Antibody Fv swaps against a PqqD family protein

The target was a PqqD family protein from Alphaproteobacteria: MVTIDTVLVRTDHCLVSEIDNELVMMDVQSGHYFTLDAIGNNIWNRLEQPVRVGDLCVILEQAYAAPLDVITADVLRLLDSMAGEGLVKVAA

The starting Fv (VH and VL, each numbered sequentially) was: VH: QVQLVQSGAEVKKPGASVKVSCKASGYSITKMQLHWVRQAPGQRLEWMGWIPHPFGVDKYSQKFQGRVTITRDTSASTAYMELSSLRSEDTAVYYCAGDILHGFRSSDMYYWGQGTLVTVSS VL: DIQMTQSPSTLSASVGDRVTITCRASQSISYYLAWYQQKPGKAPKLLIYDADTLVSGVPSRFSGSGSGTEFTLTISSLQPDDFATYYCQQAHNAYRTFGQGTKVEIK

Computed backbone of the complex, before any changes:
Amino acid sequence: MVTIDTVLVRTDHCLVSEIDNELVMMDVQSGHYFTLDAIGNNIWNRLEQPVRVGDLCVILEQAYAAPLDVITADVLRLLDSMAGEGLVKVAA
Amino acid sequence: QVQLVQSGAEVKKPGASVKVSCKASGYSITKMQLHWVRQAPGQRLEWMGWIPHPFGVDKYSQKFQGRVTITRDTSASTAYMELSSLRSEDTAVYYCAGDILHGFRSSDMYYWGQGTLVTVSS
Amino acid sequence: DIQMTQSPSTLSASVGDRVTITCRASQSISYYLAWYQQKPGKAPKLLIYDADTLVSGVPSRFSGSGSGTEFTLTISSLQPDDFATYYCQQAHNAYRTFGQGTKVEIK
Repeated sequence: MVTIDTVLVRTDHCLVSEIDNELVMMDVQSGHYFTLDAIGNNIWNRLEQPVRVGDLCVILEQAYAAPLDVITADVLRLLDSMAGEGLVKVAA
Repeated sequence: QVQLVQSGAEVKKPGASVKVSCKASGYSITKMQLHWVRQAPGQRLEWMGWIPHPFGVDKYSQKFQGRVTITRDTSASTAYMELSSLRSEDTAVYYCAGDILHGFRSSDMYYWGQGTLVTVSS
Repeated sequence: DIQMTQSPSTLSASVGDRVTITCRASQSISYYLAWYQQKPGKAPKLLIYDADTLVSGVPSRFSGSGSGTEFTLTISSLQPDDFATYYCQQAHNAYRTFGQGTKVEIK
């Protein structure tokens, strides 16, 4: 379960492309397809290097007009889903 | 509303090839992950392979590797499956099937063509 | 390849019966399991994906459960429209695999 203290990084086994301002991703081993909206695309790009989830949420609060607690809840839900699908991993 | 319409039935001799088409309407073929599945009379469903787009990383069942080619013409919203070196055991109904995007991950095969009977007989 | 084994191969039942079909995978497939219904001469129809998620428009008498290697499809009260062949299918890896099917026949 992902928490605000978790440090995450994206995996490198996905092919990624942008279609109609959405991010389309394919895990080449599973053939699973994923779509992320513009906010999810922003999060994906910031996970190129390890980042603490709490720090990511603060960055996103500054980038979007939404309260930190709303941002945090949404980010944690998305990151849990991405971890469950093997798109992100816990960094050391 | 999404429709997948396949080309008509075919009769082939052993050793020939067949190319079945699958035309999509009501949804962009560039966003739909398409699979080909066949079913011989009285037999189970048998997955043949799928067409990844935009990535171009085709995956074929080992049983059909070297005999099957799956292609796409995005301007015509049409996918194709070509099976070569046909044998009598390739007699089957061939389906194209497309995933639906639900949430951030694609669902399994939700949209199905009507099927194309290919009969291989001497 | 991940082998999918269904049981039973054939099932005779009456309208109103509770029907359970089992699907076993040769290795863990997490929750990446779909159930399809197929009637003679027709394409398969997706009923359930991700083991337990009912497709919109599918009657609520259908339900799925399981994870890992053991999965079930349940029809709580069999209706005349439910006499068909049912297939499970794994989507854990890039090479999809169907079970051999379970034919549900009228008793």

All structures and binding outcomes below were predicted by computer, and none were measured.

Trial 1. Swapping VH Ile100 to Val and VL Ala91 to Ser was predicted to be beneficial. Neither residue at VH 100 held a steady target contact, and VL Ser91 kept alanine's backbone hydrogen bond to target His32. The contacts did not explain the gain, but this design became the current lead.

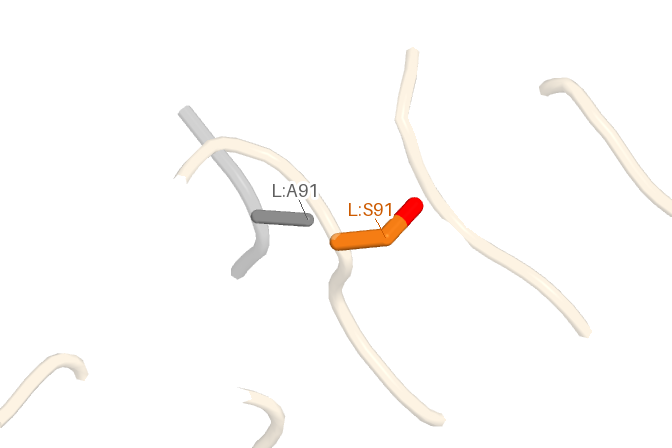
VL Ala91 to Ser, with no target residue near enough to draw; close-ups show old side chains in gray, new ones in orange and target residues in blue. In every panel, a dashed line is a polar contact in that particular model; the description keeps to bonds found in a majority of the models.

Trial 2. With VH Lys31 to Asn and VH Arg105 to Tyr, computed binding went down sharply. VH Lys31 had formed salt bridges with target Asp20 and Glu22, while VH Arg105 had paired with target Glu85 and rested against Phe34. Removing both positive charges may have been costly, but the modelled complex was too uncertain to show new contacts. The lead was unchanged.

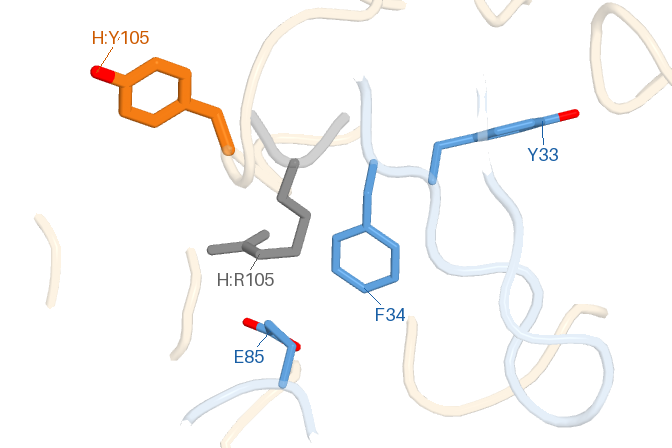
VH Arg105 to Tyr, with target Tyr33, Phe34 and Glu85.

Trial 3. Changing VH Pro52 to Phe and VH Pro54 to Leu, both in CDR-H2, was expected to give a stronger binder. VH Phe52 extended proline's contact with target Met26 to Val24 and Tyr33. VH Leu54 retained target Ser17 and Val24 and added Ile19. The larger nonpolar side chains probably covered this greasy strand surface better, even though VH Lys31 lost its salt bridge to target Asp20. Both swaps joined the current lead.

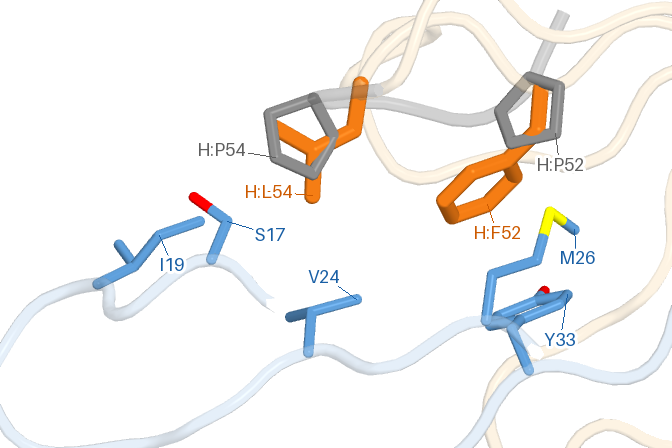
VH Pro52 to Phe and Pro54 to Leu, with target Ser17, Ile19, Val24, Met26 and Tyr33.

Trial 4. VH Trp50 to Lys together with VH Arg105 to Phe was expected to hurt. The tryptophan had lain against target Met26 and Gly31, whereas lysine only grazed Ser30 and Gly31. VH Phe105 still touched target Phe34 and Glu85 but could not form a salt bridge. Either loss could have been responsible, and neither swap was kept.

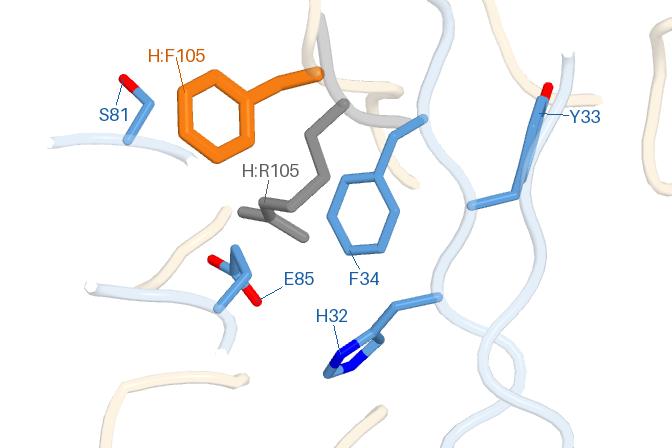
VH Arg105 to Phe, with target His32, Tyr33, Phe34, Ser81 and Glu85.

Trial 5. The pairing of VH Gln33 to Met and VH Ser106 to Ala was predicted to be neutral. Methionine traded glutamine's hydrogen bond to the target Gly31 backbone for simple contact, and stayed against Tyr33. Alanine also touched target Tyr33 but lost serine's hydrogen bonds to its backbone. Added nonpolar contact, including VH Leu101 reaching target Phe34, may have offset those losses. The lead stood.

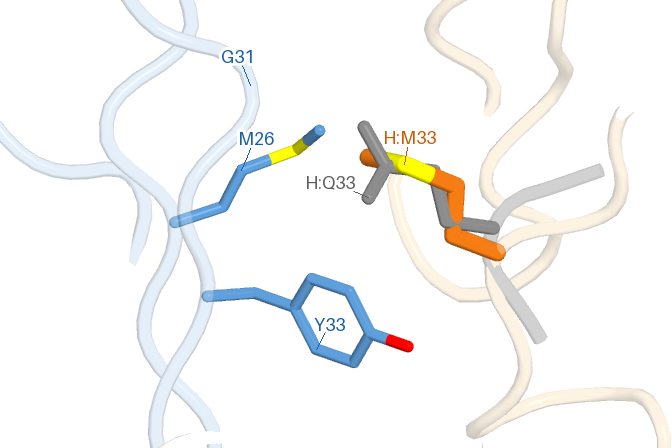
VH Gln33 to Met, with target Met26, Gly31 and Tyr33.

Trial 6. Computed binding went down with VH Leu54 to Lys and VL Arg96 to Tyr. Lysine kept target Ser17 and Ile19 but lost Val24, plausibly because a charged tip suited that patch poorly. VL Arg96 had hydrogen bonded to the backbone of target Ser30 and Gly31, while tyrosine found no stable contact. VH Ser106 also lost its bonds to target Tyr33. The pair was dropped.

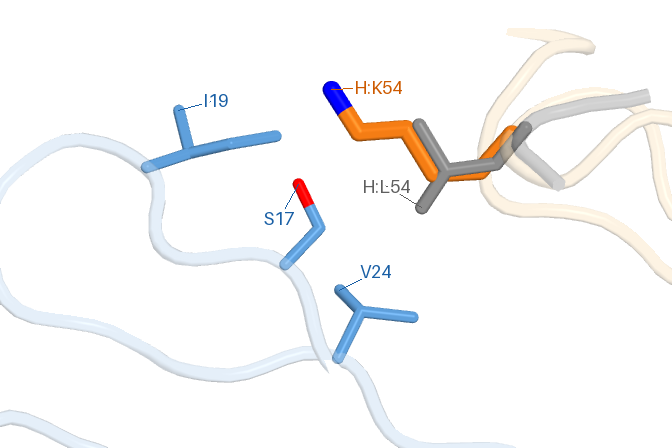
VH Leu54 to Lys, with target Ser17, Ile19 and Val24.

Trial 7. In CDR-H1, VH Lys31 to Leu and VH Gln33 to Leu were expected to help. By now the lysine only leaned on target Ile19, so there was no salt bridge to lose, and its replacement met Val24 instead. VH Leu33 gave up the bond to target Gly31 but stayed against Tyr33. The backbones of both leucines and of VH Asp99 gained hydrogen bonds to target Tyr33, suggesting that the loops had settled more snugly around it. This became the current lead.

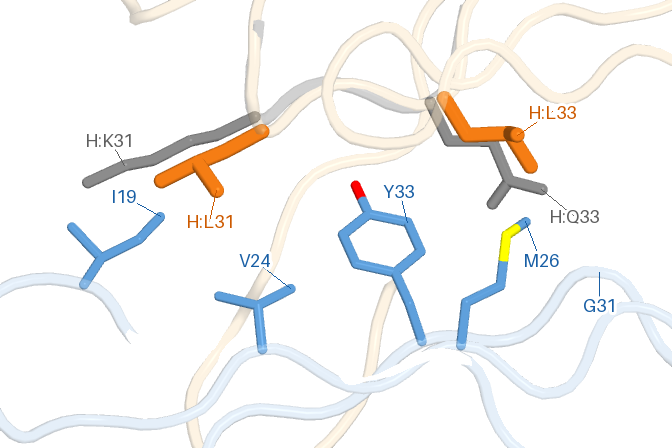
VH Lys31 to Leu and Gln33 to Leu, with target Ile19, Val24, Met26, Gly31 and Tyr33.

Trial 8. VH Trp50 to Leu plus VL Asn93 to Leu was expected to make a weaker binder. VH Leu50 lost the ring's contacts with target Met26 and Gly31, and VH Leu31 and Leu33 lost their bonds to target Tyr33. VL 93 only brushed target Gln29 and Ser30 either way, so the missing tryptophan seemed the likelier cause. Both were discarded.

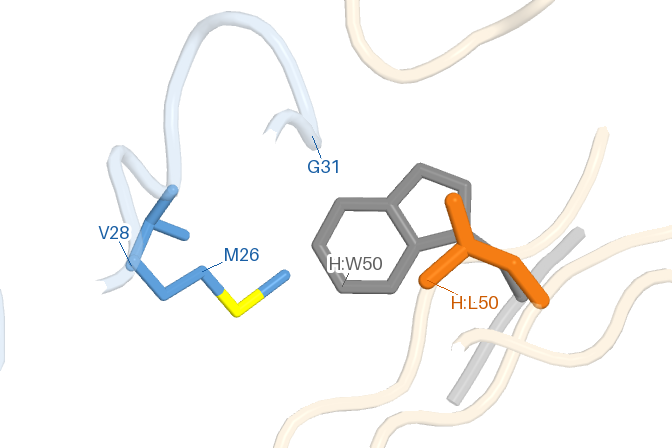
VH Trp50 to Leu, with target Met26, Val28 and Gly31.

Trial 9. Computed binding held about level after VH Thr30 to Leu and VL Tyr31 to Lys. VH 30 had no lasting target contact in either form. VL Lys31 replaced tyrosine's hydrogen bond to target Glu85 with a salt bridge, apparently an even trade, perhaps because charges pay to shed water. The lead did not change.

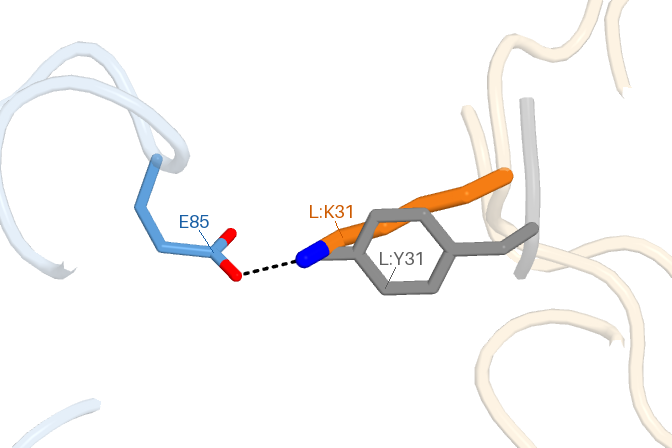
VL Tyr31 to Lys, with target Glu85.

Trial 10. VL Tyr31 to Lys, this time with VL Asn93 to Ser, was predicted to be neutral. The salt bridge to target Glu85 formed again, and serine, like asparagine, merely skimmed target Gln29 and Ser30. Nearby, VL Ala94 gained contact with target Ser30 while VL Arg96 eased off Gly31. Neither swap was adopted.

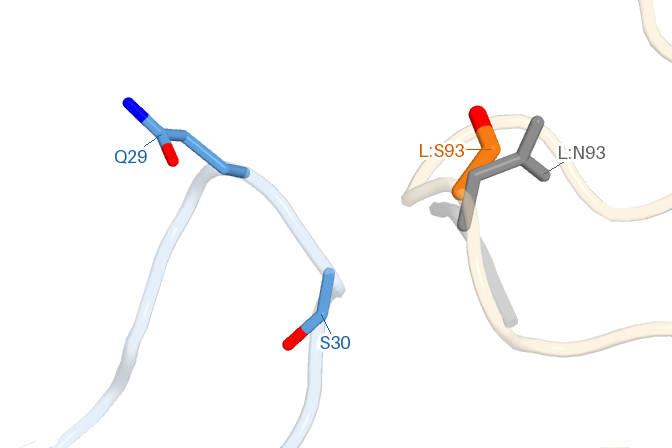
VL Asn93 to Ser, with target Gln29 and Ser30.

Trial 11. Combining VH Thr30 to Leu with VL Asn93 to Ser was expected to make little difference. VH Leu30 again had no steady partner, and VL Ser93 stayed at the fringe of target Gln29 and Ser30. Both positions appeared too peripheral for these swaps to matter, and the lead remained.

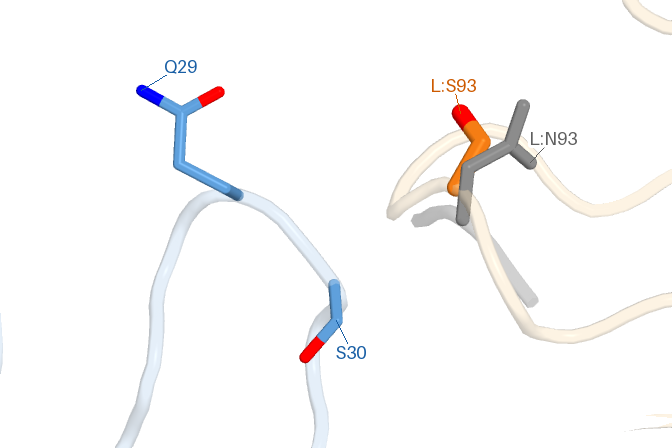
VL Asn93 to Ser, beside target Gln29 and Ser30.

Trial 12. VH Gly103 to Ser and VL Tyr32 to Ile were predicted to be deleterious. VH 103 hardly met target Thr35 before or after. The VL tyrosine had lain against target His32 and hydrogen bonded to Glu85, while the shorter isoleucine, lacking a hydroxyl, only grazed His32. That was the visible loss, though replacing glycine may also have strained CDR-H3. The pair was not kept.

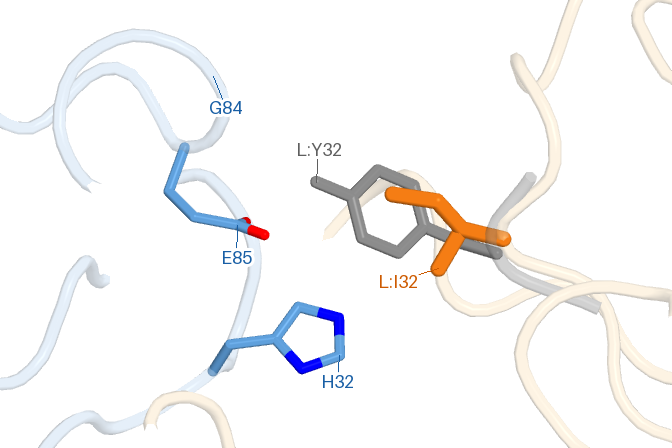
VL Tyr32 to Ile, with target His32, Gly84 and Glu85.

Trial 13. Swapping VH Val100 to Trp and VL Arg96 to Leu was expected to hurt. Tryptophan lost even valine's faint contact with target Tyr33. Leucine, like tyrosine earlier, failed to replace arginine's bonds to the target Ser30 and Gly31 backbone, which probably called for a long hydrogen bond donor. The bulky tryptophan may have contributed too. The lead stood.

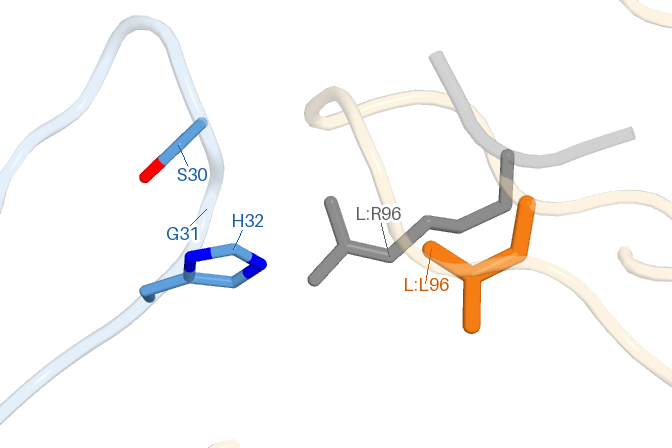
VL Arg96 to Leu, with target Ser30, Gly31 and His32.

Trial 14. With VH Leu101 to Thr and VH Ser106 to Ile, the design was expected to be a weaker binder. Leucine had spanned target Tyr33, Phe34 and Thr35, but threonine only just reached Thr35. Isoleucine lost all of serine's hold on target Tyr33. Since alanine had kept contact there, the branched side chain may have been too bulky. Neither swap was carried forward.

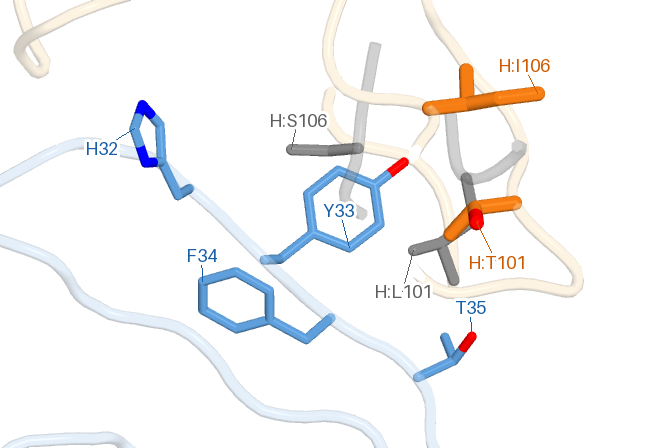
VH Leu101 to Thr and Ser106 to Ile, with target His32, Tyr33, Phe34 and Thr35.

Trial 15. VH Leu33 to Pro and VH Asp99 to Pro were predicted to be strongly deleterious. Both lost their backbone hydrogen bonds to target Tyr33, although VH Pro33 still touched it. Proline has no backbone NH and restricts loop shape, either of which could have upset the fit. The pair was rejected.

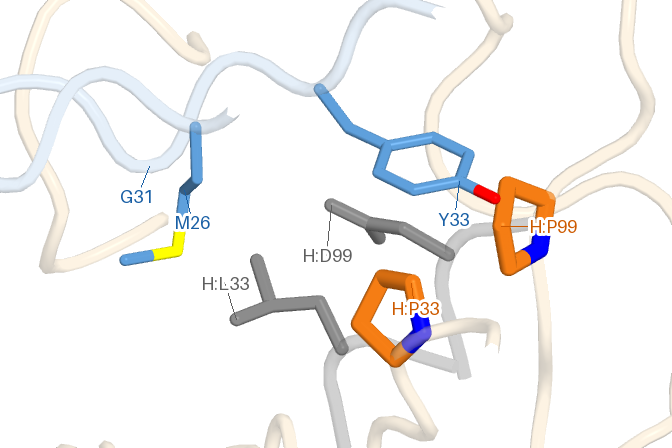
VH Leu33 to Pro and Asp99 to Pro, with target Met26, Gly31 and Tyr33.

The best design came from trial 7 and was expected to be a much stronger binder than the start, with a confidently modelled interface. It carried VH Leu31, Leu33, Phe52, Leu54 and Val100, plus VL Ser91.

Its sequence was: VH: QVQLVQSGAEVKKPGASVKVSCKASGYSITLMLLHWVRQAPGQRLEWMGWIFHLFGVDKYSQKFQGRVTITRDTSASTAYMELSSLRSEDTAVYYCAGDVLHGFRSSDMYYWGQGTLVTVSS VL: DIQMTQSPSTLSASVGDRVTITCRASQSISYYLAWYQQKPGKAPKLLIYDADTLVSGVPSRFSGSGSGTEFTLTISSLQPDDFATYYCQQSHNAYRTFGQGTKVEIK

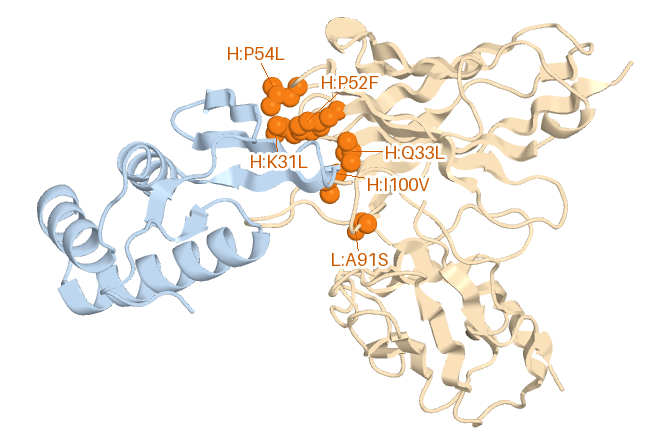
The final complex, with the target pale blue, the binder pale orange and side chains changed from the start as orange spheres.

Swaps always came in pairs, so single-position preferences are inferences. The predictions favored nonpolar cover for target Ile19, Val24 and Met26, supplied by Trp at VH 50, Phe at VH 52 and Leu at VH 31 and 54. Around target Tyr33, they favored Leu at VH 33 and 101, a small residue at VH 106, and backbone hydrogen bonds from VH 31, 33 and 99. VH Phe55, on the target strands, and VH Phe104, between target Phe34 and the helix bearing Met82, also made broad contact but were never varied.

At the polar edges, the predictions favored VH Arg105 and VL Tyr32 for target Glu85, either Tyr or Lys at VL 31, and VL Arg96 for the target Ser30 and Gly31 backbone. They argued against lysine at VH 50 or 54, shrinking VH Trp50 or Leu101, replacing either arginine with an uncharged residue, and putting prolines at VH 33 and 99.